# Side-chain substitutions in a minibinder against a RelE/ParE family toxin

The target was a type II toxin-antitoxin system RelE/ParE family toxin from Gammaproteobacteria.

Target sequence: MSSKYKIRKKALMDLEKIWLYTFNHWGVEQADDYVRLITDKFEWLAENPKAGQPRHEIKSGYLSALAGSHLIFYKLTRHQPDIVSVIHQKADISSRVGSPKEKFLP

Starting binder, 75 residues: MSRAERVYRELMRMIEEEEREGLLSTESPYQAVAYVLRKLEAGEISEDEAAIYLEGIMGLIEFLRTFKDIIVPND

The predicted pose of the binder on its target:
């Protein structure tokens, strides 16, 4: 049962919302495939833990990595990713396209 | 009862169980079920298709369960 990574409940809730959004627009198969694409990236980050972009402006020690249209935010404990959240890249507060209060996509 | 009705009842029990256990805390599974039922009511999908979609939502619940042992508290 040794895990390659750990995950916050917030990130699981993000995945639920992403699944629902994709399901409502493209159906079950596409929703499953897209969430799988994201969780495959979690495994990749476990093998490449320092590959993400440092995000100190959000919180010291945080990193991000892109999967599809979403950014995975994580931190490291002894080279193990701790998946904090999964946010649509257009909702990222450091985005130069500034309408952060308008609406966030899951 | 029909296949879709049996799947629906089982799915609702699964969602309620996961809410009670604290693993799932969102309205997202309920919203997905409501979406399927609206399409069925509107005649946009058949009962067989509705059963398949509801089984897909069950699959999401089962998938989220696989993370149970690696969940850590939020900061």
């Amino acid at each position: 049962m040794s895990s390659k990574y750990k995950i916050r409940k917030k990130a699981l809730m993000d995945l639920e919302k992403i699944w629902l959004y994709t399901f409502n627009h493209w159906g079950v198969e596409q929703a499953d495939d897209y969430v799988r694409l994201i969780t495959d990236k979690f495994e990749w980050l476990a093998e490449n833990p320092k590959a993400g972009q440092p995000r100190h402006e959000i919180k010291s020690g945080y990193l991000s990595a892109l999967a599809g249209s979403h950014l995975i935010f994580y931190k490291l404990t002894r080279h193990q990713p701790d998946i904090v959240s999964v946010i649509h890249q257009k909702a990222d507060i450091s985005s130069r396209v500034g309408s952060p209060k308008e609406k966030f996509l899951p | 009862m029909s296949r879709a009705e049996r799947v629906y009842r089982e799915l609702m029990r699964m969602i309620e169980e996961e809410e009670r256990e604290g693993l799932l805390s969102t309205e997202s599974p309920y919203q997905a079920v409501a979406y399927v039922l609206r399409k069925l009511e509107a005649g946009e999908i058949s009962e067989d298709e509705a059963a398949i979609y509801l089984e897909g939502i069950m699959g999401l619940i089962e998938f989220l369960r696989t993370f149970k042992d690696i969940i850590v508290p939020n900061d």

All structures and binding outcomes described here came from computation, and none was measured.

## The C-terminal loop

The first mutant, p.Asp69Glu, ranked level with the starting design, which remained the baseline. Binder Asp69 had no stable target partner, and glutamate, with the same charge and one more methylene, only grazed target Lys6.

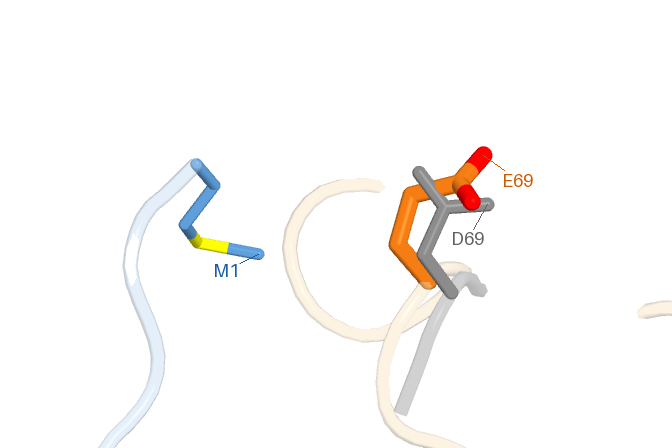
The p.Asp69Glu substitution, with the old side chain in gray, the new one in orange and target Met1 in blue. Here and below, any dashes link polar atoms that lie close in one sampled model; the text goes by what most predictions agree on, which may be fewer bonds.

With p.Asn74Trp, computed binding went down. The binder's asparagine had brushed target Arg8, Lys9 and Lys10, whereas tryptophan rested against Lys10 alone. A large hydrophobic ring may have suited this charged stretch less well than a small polar amide.

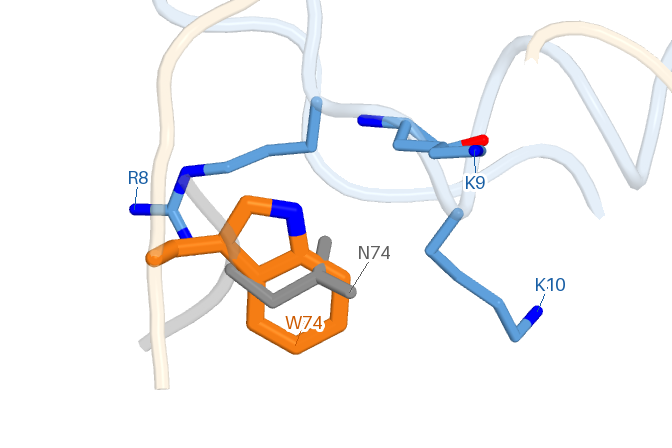
The p.Asn74Trp substitution beside target Arg8, Lys9 and Lys10.

The p.Asp75Asn mutant scored about the same as the baseline. The binder's terminal aspartate had formed salt bridges with target Arg8, Lys59 and Lys75, and the neutral asparagine kept no lasting contact. Salt bridges at a chain end often contribute little, because water competes for the charges and the chain is mobile, which may have been the case here.

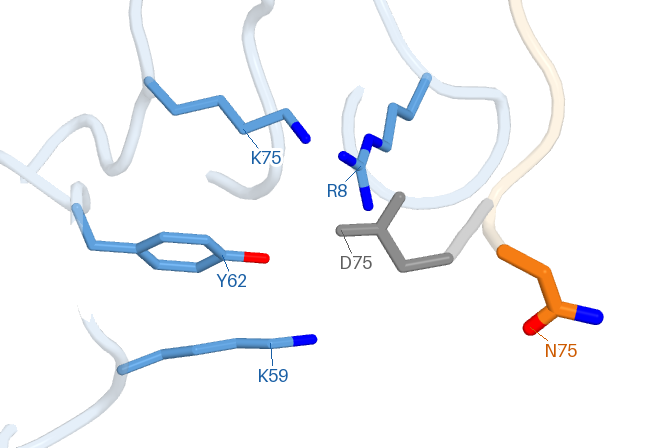
The p.Asp75Asn substitution with target Arg8, Lys59, Tyr62 and Lys75.

## Where the helices meet

The p.Ser28Val mutant ranked far higher and became the baseline. On binder helix 2, serine had touched only target Glu16, while valine lay against Glu16, Lys17 and Leu20. Elsewhere, binder Tyr35 gained contact with target Phe23, and binder Phe63 with target Arg36. Glutamate and lysine have nonpolar stems beneath their charged tips, so together with the leucine they probably offered a better surface for methyl groups than for a hydroxyl.

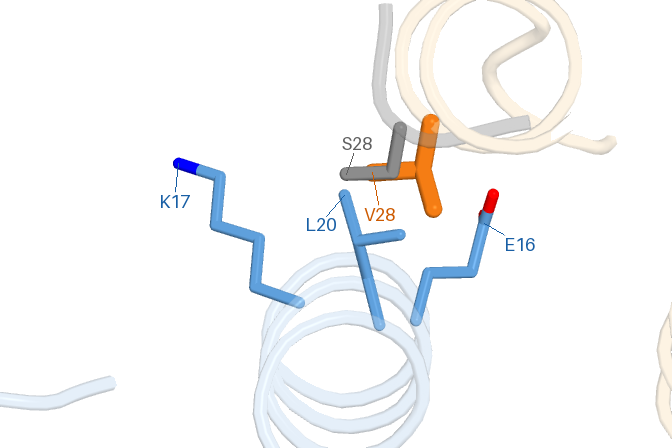
The p.Ser28Val substitution with target Glu16, Lys17 and Leu20.

Computed binding fell sharply with p.Gly56Met. Gly56, in binder helix 3, had made only glancing contact with target Trp19 and Val28. Methionine reached target Val28 and Glu29, and binder Leu23 gained a backbone hydrogen bond to target Lys9. Added contacts did not mean a better fit: the absence of a side chain may have been what let this helix sit close to the target.

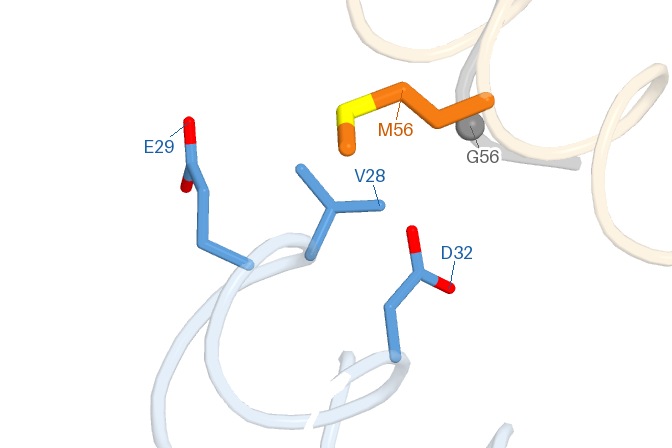
The p.Gly56Met substitution near target Val28, Glu29 and Asp32.

One position along, p.Ile57Trp scored far below the baseline. Isoleucine had leaned on target Trp19, and tryptophan added target Leu20. However, binder Val28 lost target Lys17, binder Val36 lost target Phe23, and binder Tyr35 lost its hydrogen bond to the backbone of target Asn24. All these losses lay on helix 2, suggesting that the bulky indole had pushed that helix out of position.

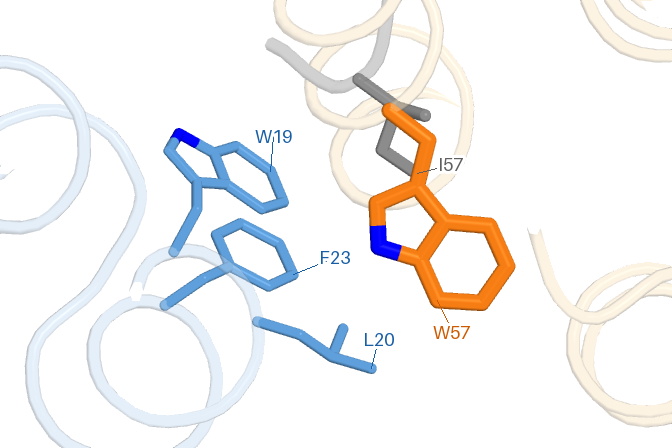
The p.Ile57Trp substitution among target Trp19, Leu20 and Phe23.

The p.Tyr35Thr substitution left the ranking essentially unchanged. From binder helix 2, tyrosine had covered target Phe23 and Asn24 and hydrogen-bonded to the latter's backbone. The shorter threonine scarcely reached Asn24, so the ring and its hydrogen bond appeared dispensable.

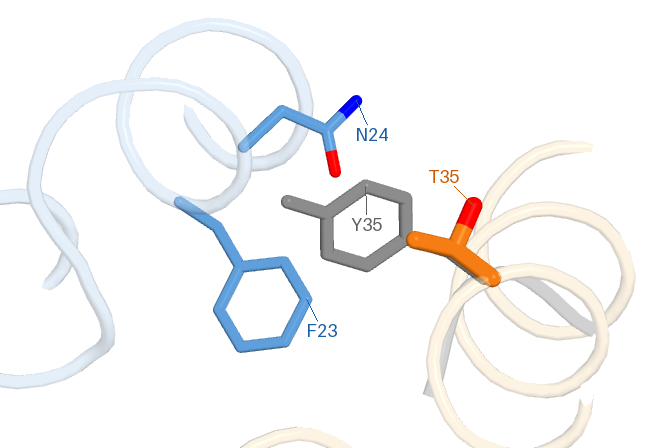
The p.Tyr35Thr substitution beside target Phe23 and Asn24.

The p.Ile57Met mutant ranked alongside the baseline. Methionine preserved the contact with target Trp19, while the surroundings shifted. Binder Glu27 and Leu60 picked up target Met13 and Glu16, respectively. Binder Tyr35 lost its contact with target Phe23 and its hydrogen bond, and binder Tyr53 parted from target Val28. A flexible chain could apparently adapt to a space that a rigid indole could not.

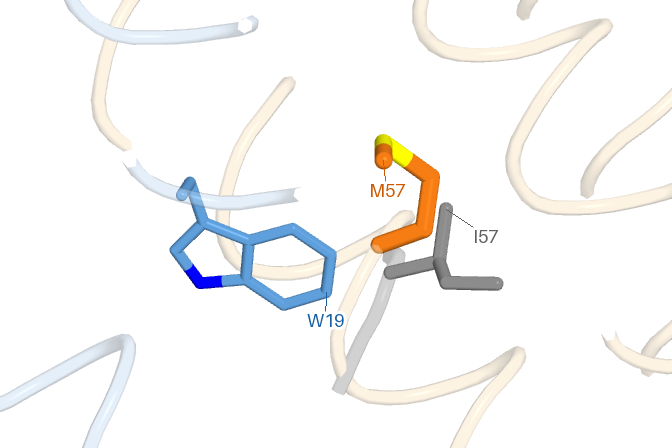
The p.Ile57Met substitution next to target Trp19.

## The loops and the end of helix 3

The p.Val72Trp mutant was expected to be a weaker binder than the baseline. In the binder's C-terminal loop, Val72 had touched Lys6 and Arg8 of a target strand while pairing, backbone to backbone, with target Ile7. Tryptophan kept that hydrogen bond and the Lys6 contact but lost Arg8. Its ring may have been awkward to accommodate along the strand.

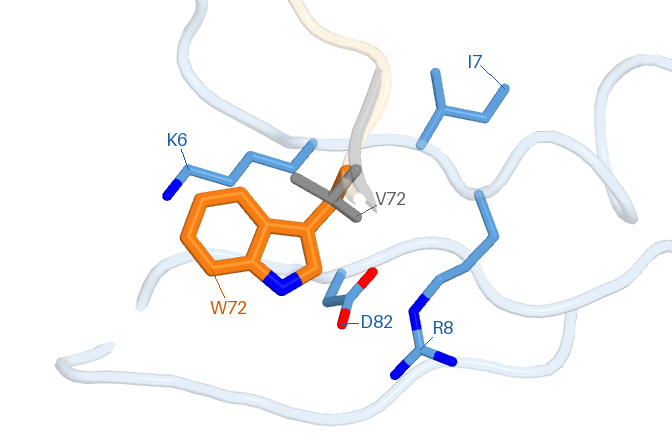
The p.Val72Trp substitution with target Lys6, Ile7, Arg8 and Asp82.

Computed binding held steady with p.Leu24Tyr, in the loop before binder helix 2. Leucine had skimmed target Leu12 and Glu16, and tyrosine settled more fully on Leu12. Binder Ile57 gained target Phe23, but binder Tyr53 and Phe63 lost target Val28 and Arg36, respectively, so gains and losses may have cancelled.

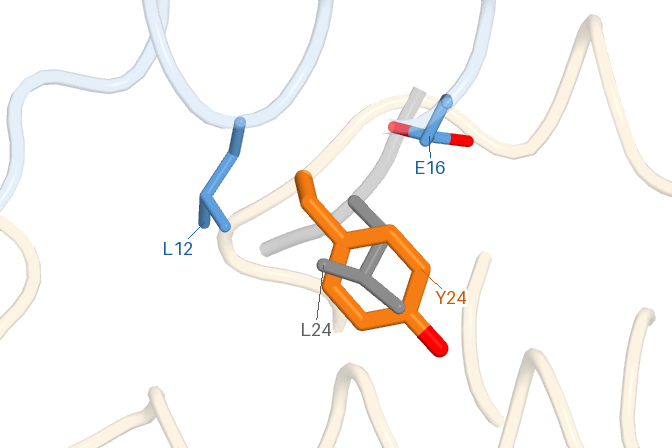
The p.Leu24Tyr substitution near target Leu12 and Glu16.

The p.Val72Phe mutant ranked far lower than the baseline. Like tryptophan, phenylalanine retained target Lys6 and the backbone bond to target Ile7 while giving up Arg8. Binder Asp75 also lost its salt bridge to target Lys75. Aromatic bulk again seemed a poor fit, although the contacts did not clearly explain why the smaller ring cost more.

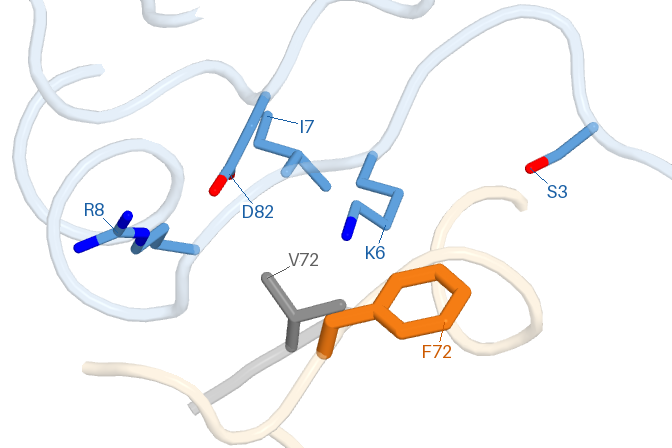
The p.Val72Phe substitution with target Ser3, Lys6, Ile7, Arg8 and Asp82.

In binder helix 3, p.Leu64His sent computed binding steeply down. Leucine had rested on target Glu16, and histidine both kept that contact and hydrogen-bonded to it. Binder Leu23 gained a backbone hydrogen bond to target Lys9, while binder Phe63 and Phe67 lost target Arg36 and Thr39, respectively. A polar group must shed water to enter an interface, and the new bonds probably did not repay that cost and the disturbed packing.

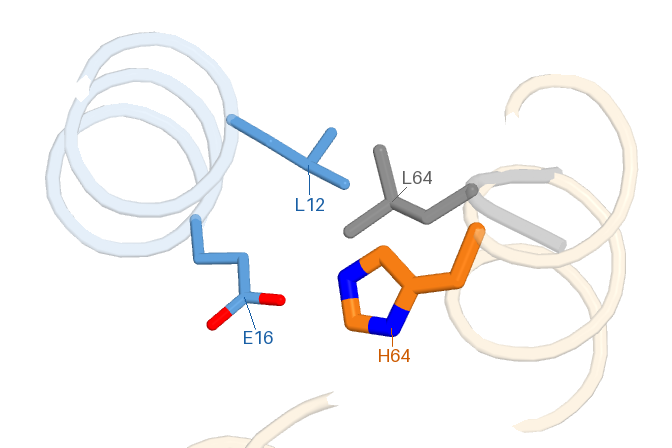
The p.Leu64His substitution beside target Leu12 and Glu16.

The p.Ile70Ser mutant scored on a par with the baseline. In the C-terminal loop, isoleucine had made side-chain contacts with target Ser3, Tyr5 and Ile7. Serine exchanged these for a hydrogen bond to the Tyr5 backbone, and binder Asn74 gained target Lys9. Both residues paired with the backbone of target Ile7, which may have mattered more than either side chain.

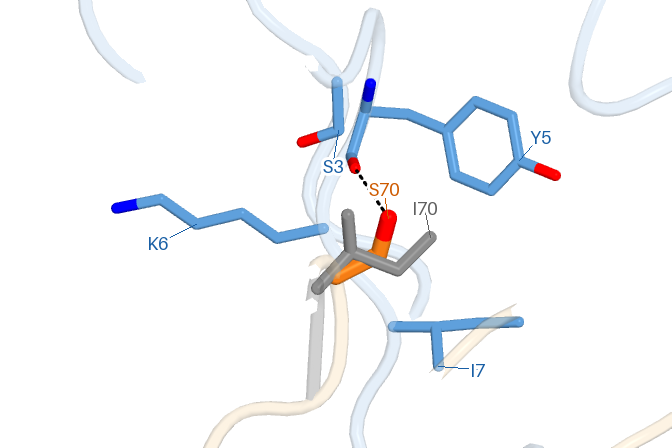
The p.Ile70Ser substitution with target Ser3, Tyr5, Lys6 and Ile7.

With p.Val72Ala, the ranking hardly moved. Alanine kept the contact with target Lys6 and the backbone bond to target Ile7, and binder Asp75 gained a salt bridge to target Lys59. Alanine also lost target Arg8, just as both aromatics had. That loss alone therefore could not explain their lower ranks, leaving excess bulk as the likelier cause.

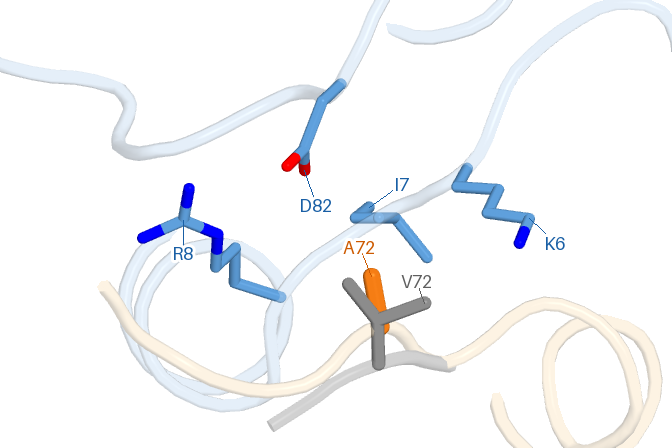
The p.Val72Ala substitution with target Lys6, Ile7, Arg8 and Asp82.

The p.Phe67Tyr mutant scored below the baseline. Phe67, late in binder helix 3, had nestled among target Tyr5, Ile7, Leu12 and Thr39. Tyrosine added a hydrogen bond to Tyr5 but lost Thr39, and binder Phe63 lost target Arg36. Binder Asp75 gained a salt bridge to target Lys59 and a hydrogen bond to target Tyr62. Since only a hydroxyl had been added, this largely nonpolar site probably tolerated its polarity or extra length poorly.

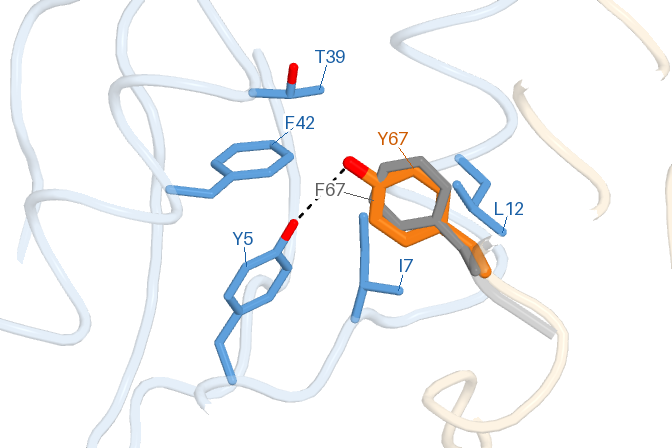
The p.Phe67Tyr substitution among target Tyr5, Ile7, Leu12, Thr39 and Phe42.

## The middle of helix 3 and the interface rim

Computed binding went up with p.Leu60Phe, which joined p.Ser28Val in the baseline. Leucine had contacted target Trp19, whereas phenylalanine spanned Trp19 and Glu16. Binder Ala32 and Ile57 also gained target Phe23, and binder Leu64 gained target Leu12. The broad ring plausibly filled spare room beside the target's tryptophan and helped both binder helices settle.

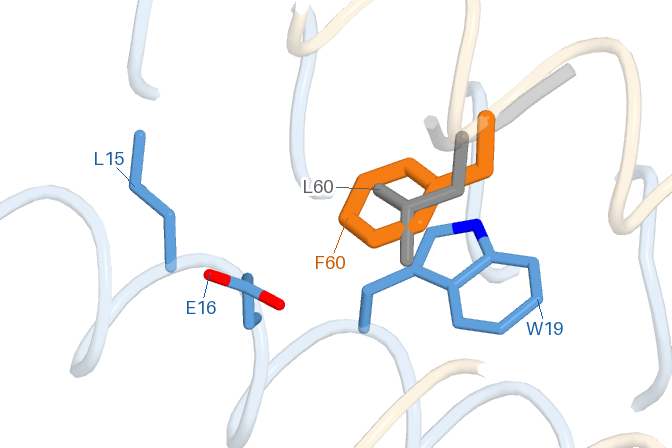
The p.Leu60Phe substitution beside target Leu15, Glu16 and Trp19.

The p.Leu23Val mutant ranked higher than this new baseline and was carried forward. In the loop before binder helix 2, leucine and valine alike only grazed target Lys9, and binder Ser25 lost contact with target Met13. The contacts did not explain the gain, though a β-branched residue might have altered the loop's preferred shape.

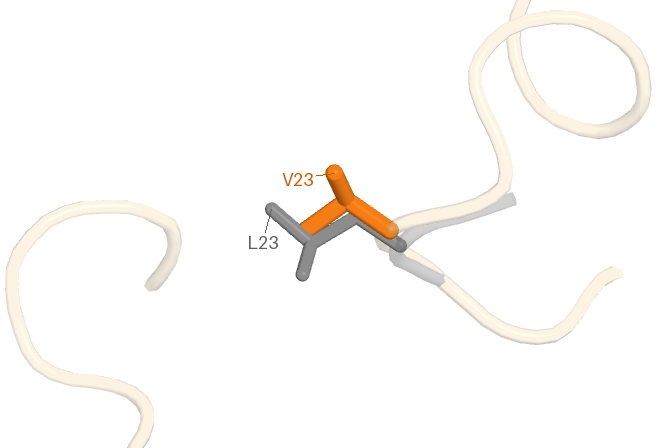
The p.Leu23Val substitution, with no target residue near enough to be drawn.

The p.Ile70Arg mutant was expected to bind about as well as the baseline and was not kept. Isoleucine had lain against target Tyr5, Lys6 and Ile7. Arginine retained the Tyr5 contact and the backbone pairing with Ile7, adding a hydrogen bond to the Tyr5 backbone and a salt bridge to target Glu43. Binder Asp69 gained a backbone hydrogen bond to target Lys6, while binder Phe67 lost target Ile7. As with serine, polar contacts seemed to replace nonpolar ones for no net benefit.

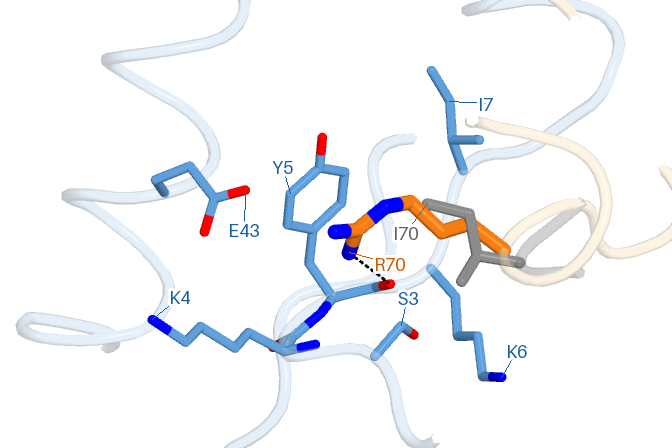
The p.Ile70Arg substitution with target Ser3, Lys4, Tyr5, Lys6, Ile7 and Glu43.

## The whole interface

The best design was p.Leu23Val + p.Ser28Val + p.Leu60Phe. It ranked far higher than the start, and its interface was predicted with confidence.

Final sequence: MSRAERVYRELMRMIEEEEREGVLSTEVPYQAVAYVLRKLEAGEISEDEAAIYLEGIMGFIEFLRTFKDIIVPND

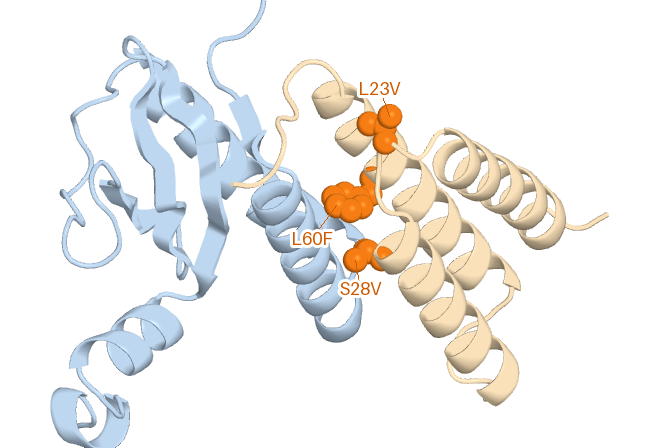
The final complex, with the target in pale blue, the binder in pale orange and the side chains that differ from the start as orange spheres.

The predictions favored a nonpolar binder face against target Leu12, Glu16, Trp19, Leu20 and Phe23. On the binder, this meant valine over serine at 28, phenylalanine over leucine at 60, leucine at 64 and phenylalanine at 67. Glycine suited 56, and either isoleucine or methionine suited 57. Valine was preferred at 23 for reasons that remained unclear. Binder Val36, Tyr53, Phe63 and Ile71 also lined the interface but were never varied.

Along the target strand, binder positions 70 and 72 kept their backbone pairing with target Ile7 through every substitution made there. Position 70 accepted nonpolar, small polar or positively charged side chains, while 72 did best with valine or alanine. The binder's ring at 35 and side-chain charge at 75 appeared optional.

The predictions disfavored methionine at binder position 56, tryptophan at 57 or 74, aromatic rings at 72, and polar groups at 64 or 67, even when those groups formed a new hydrogen bond.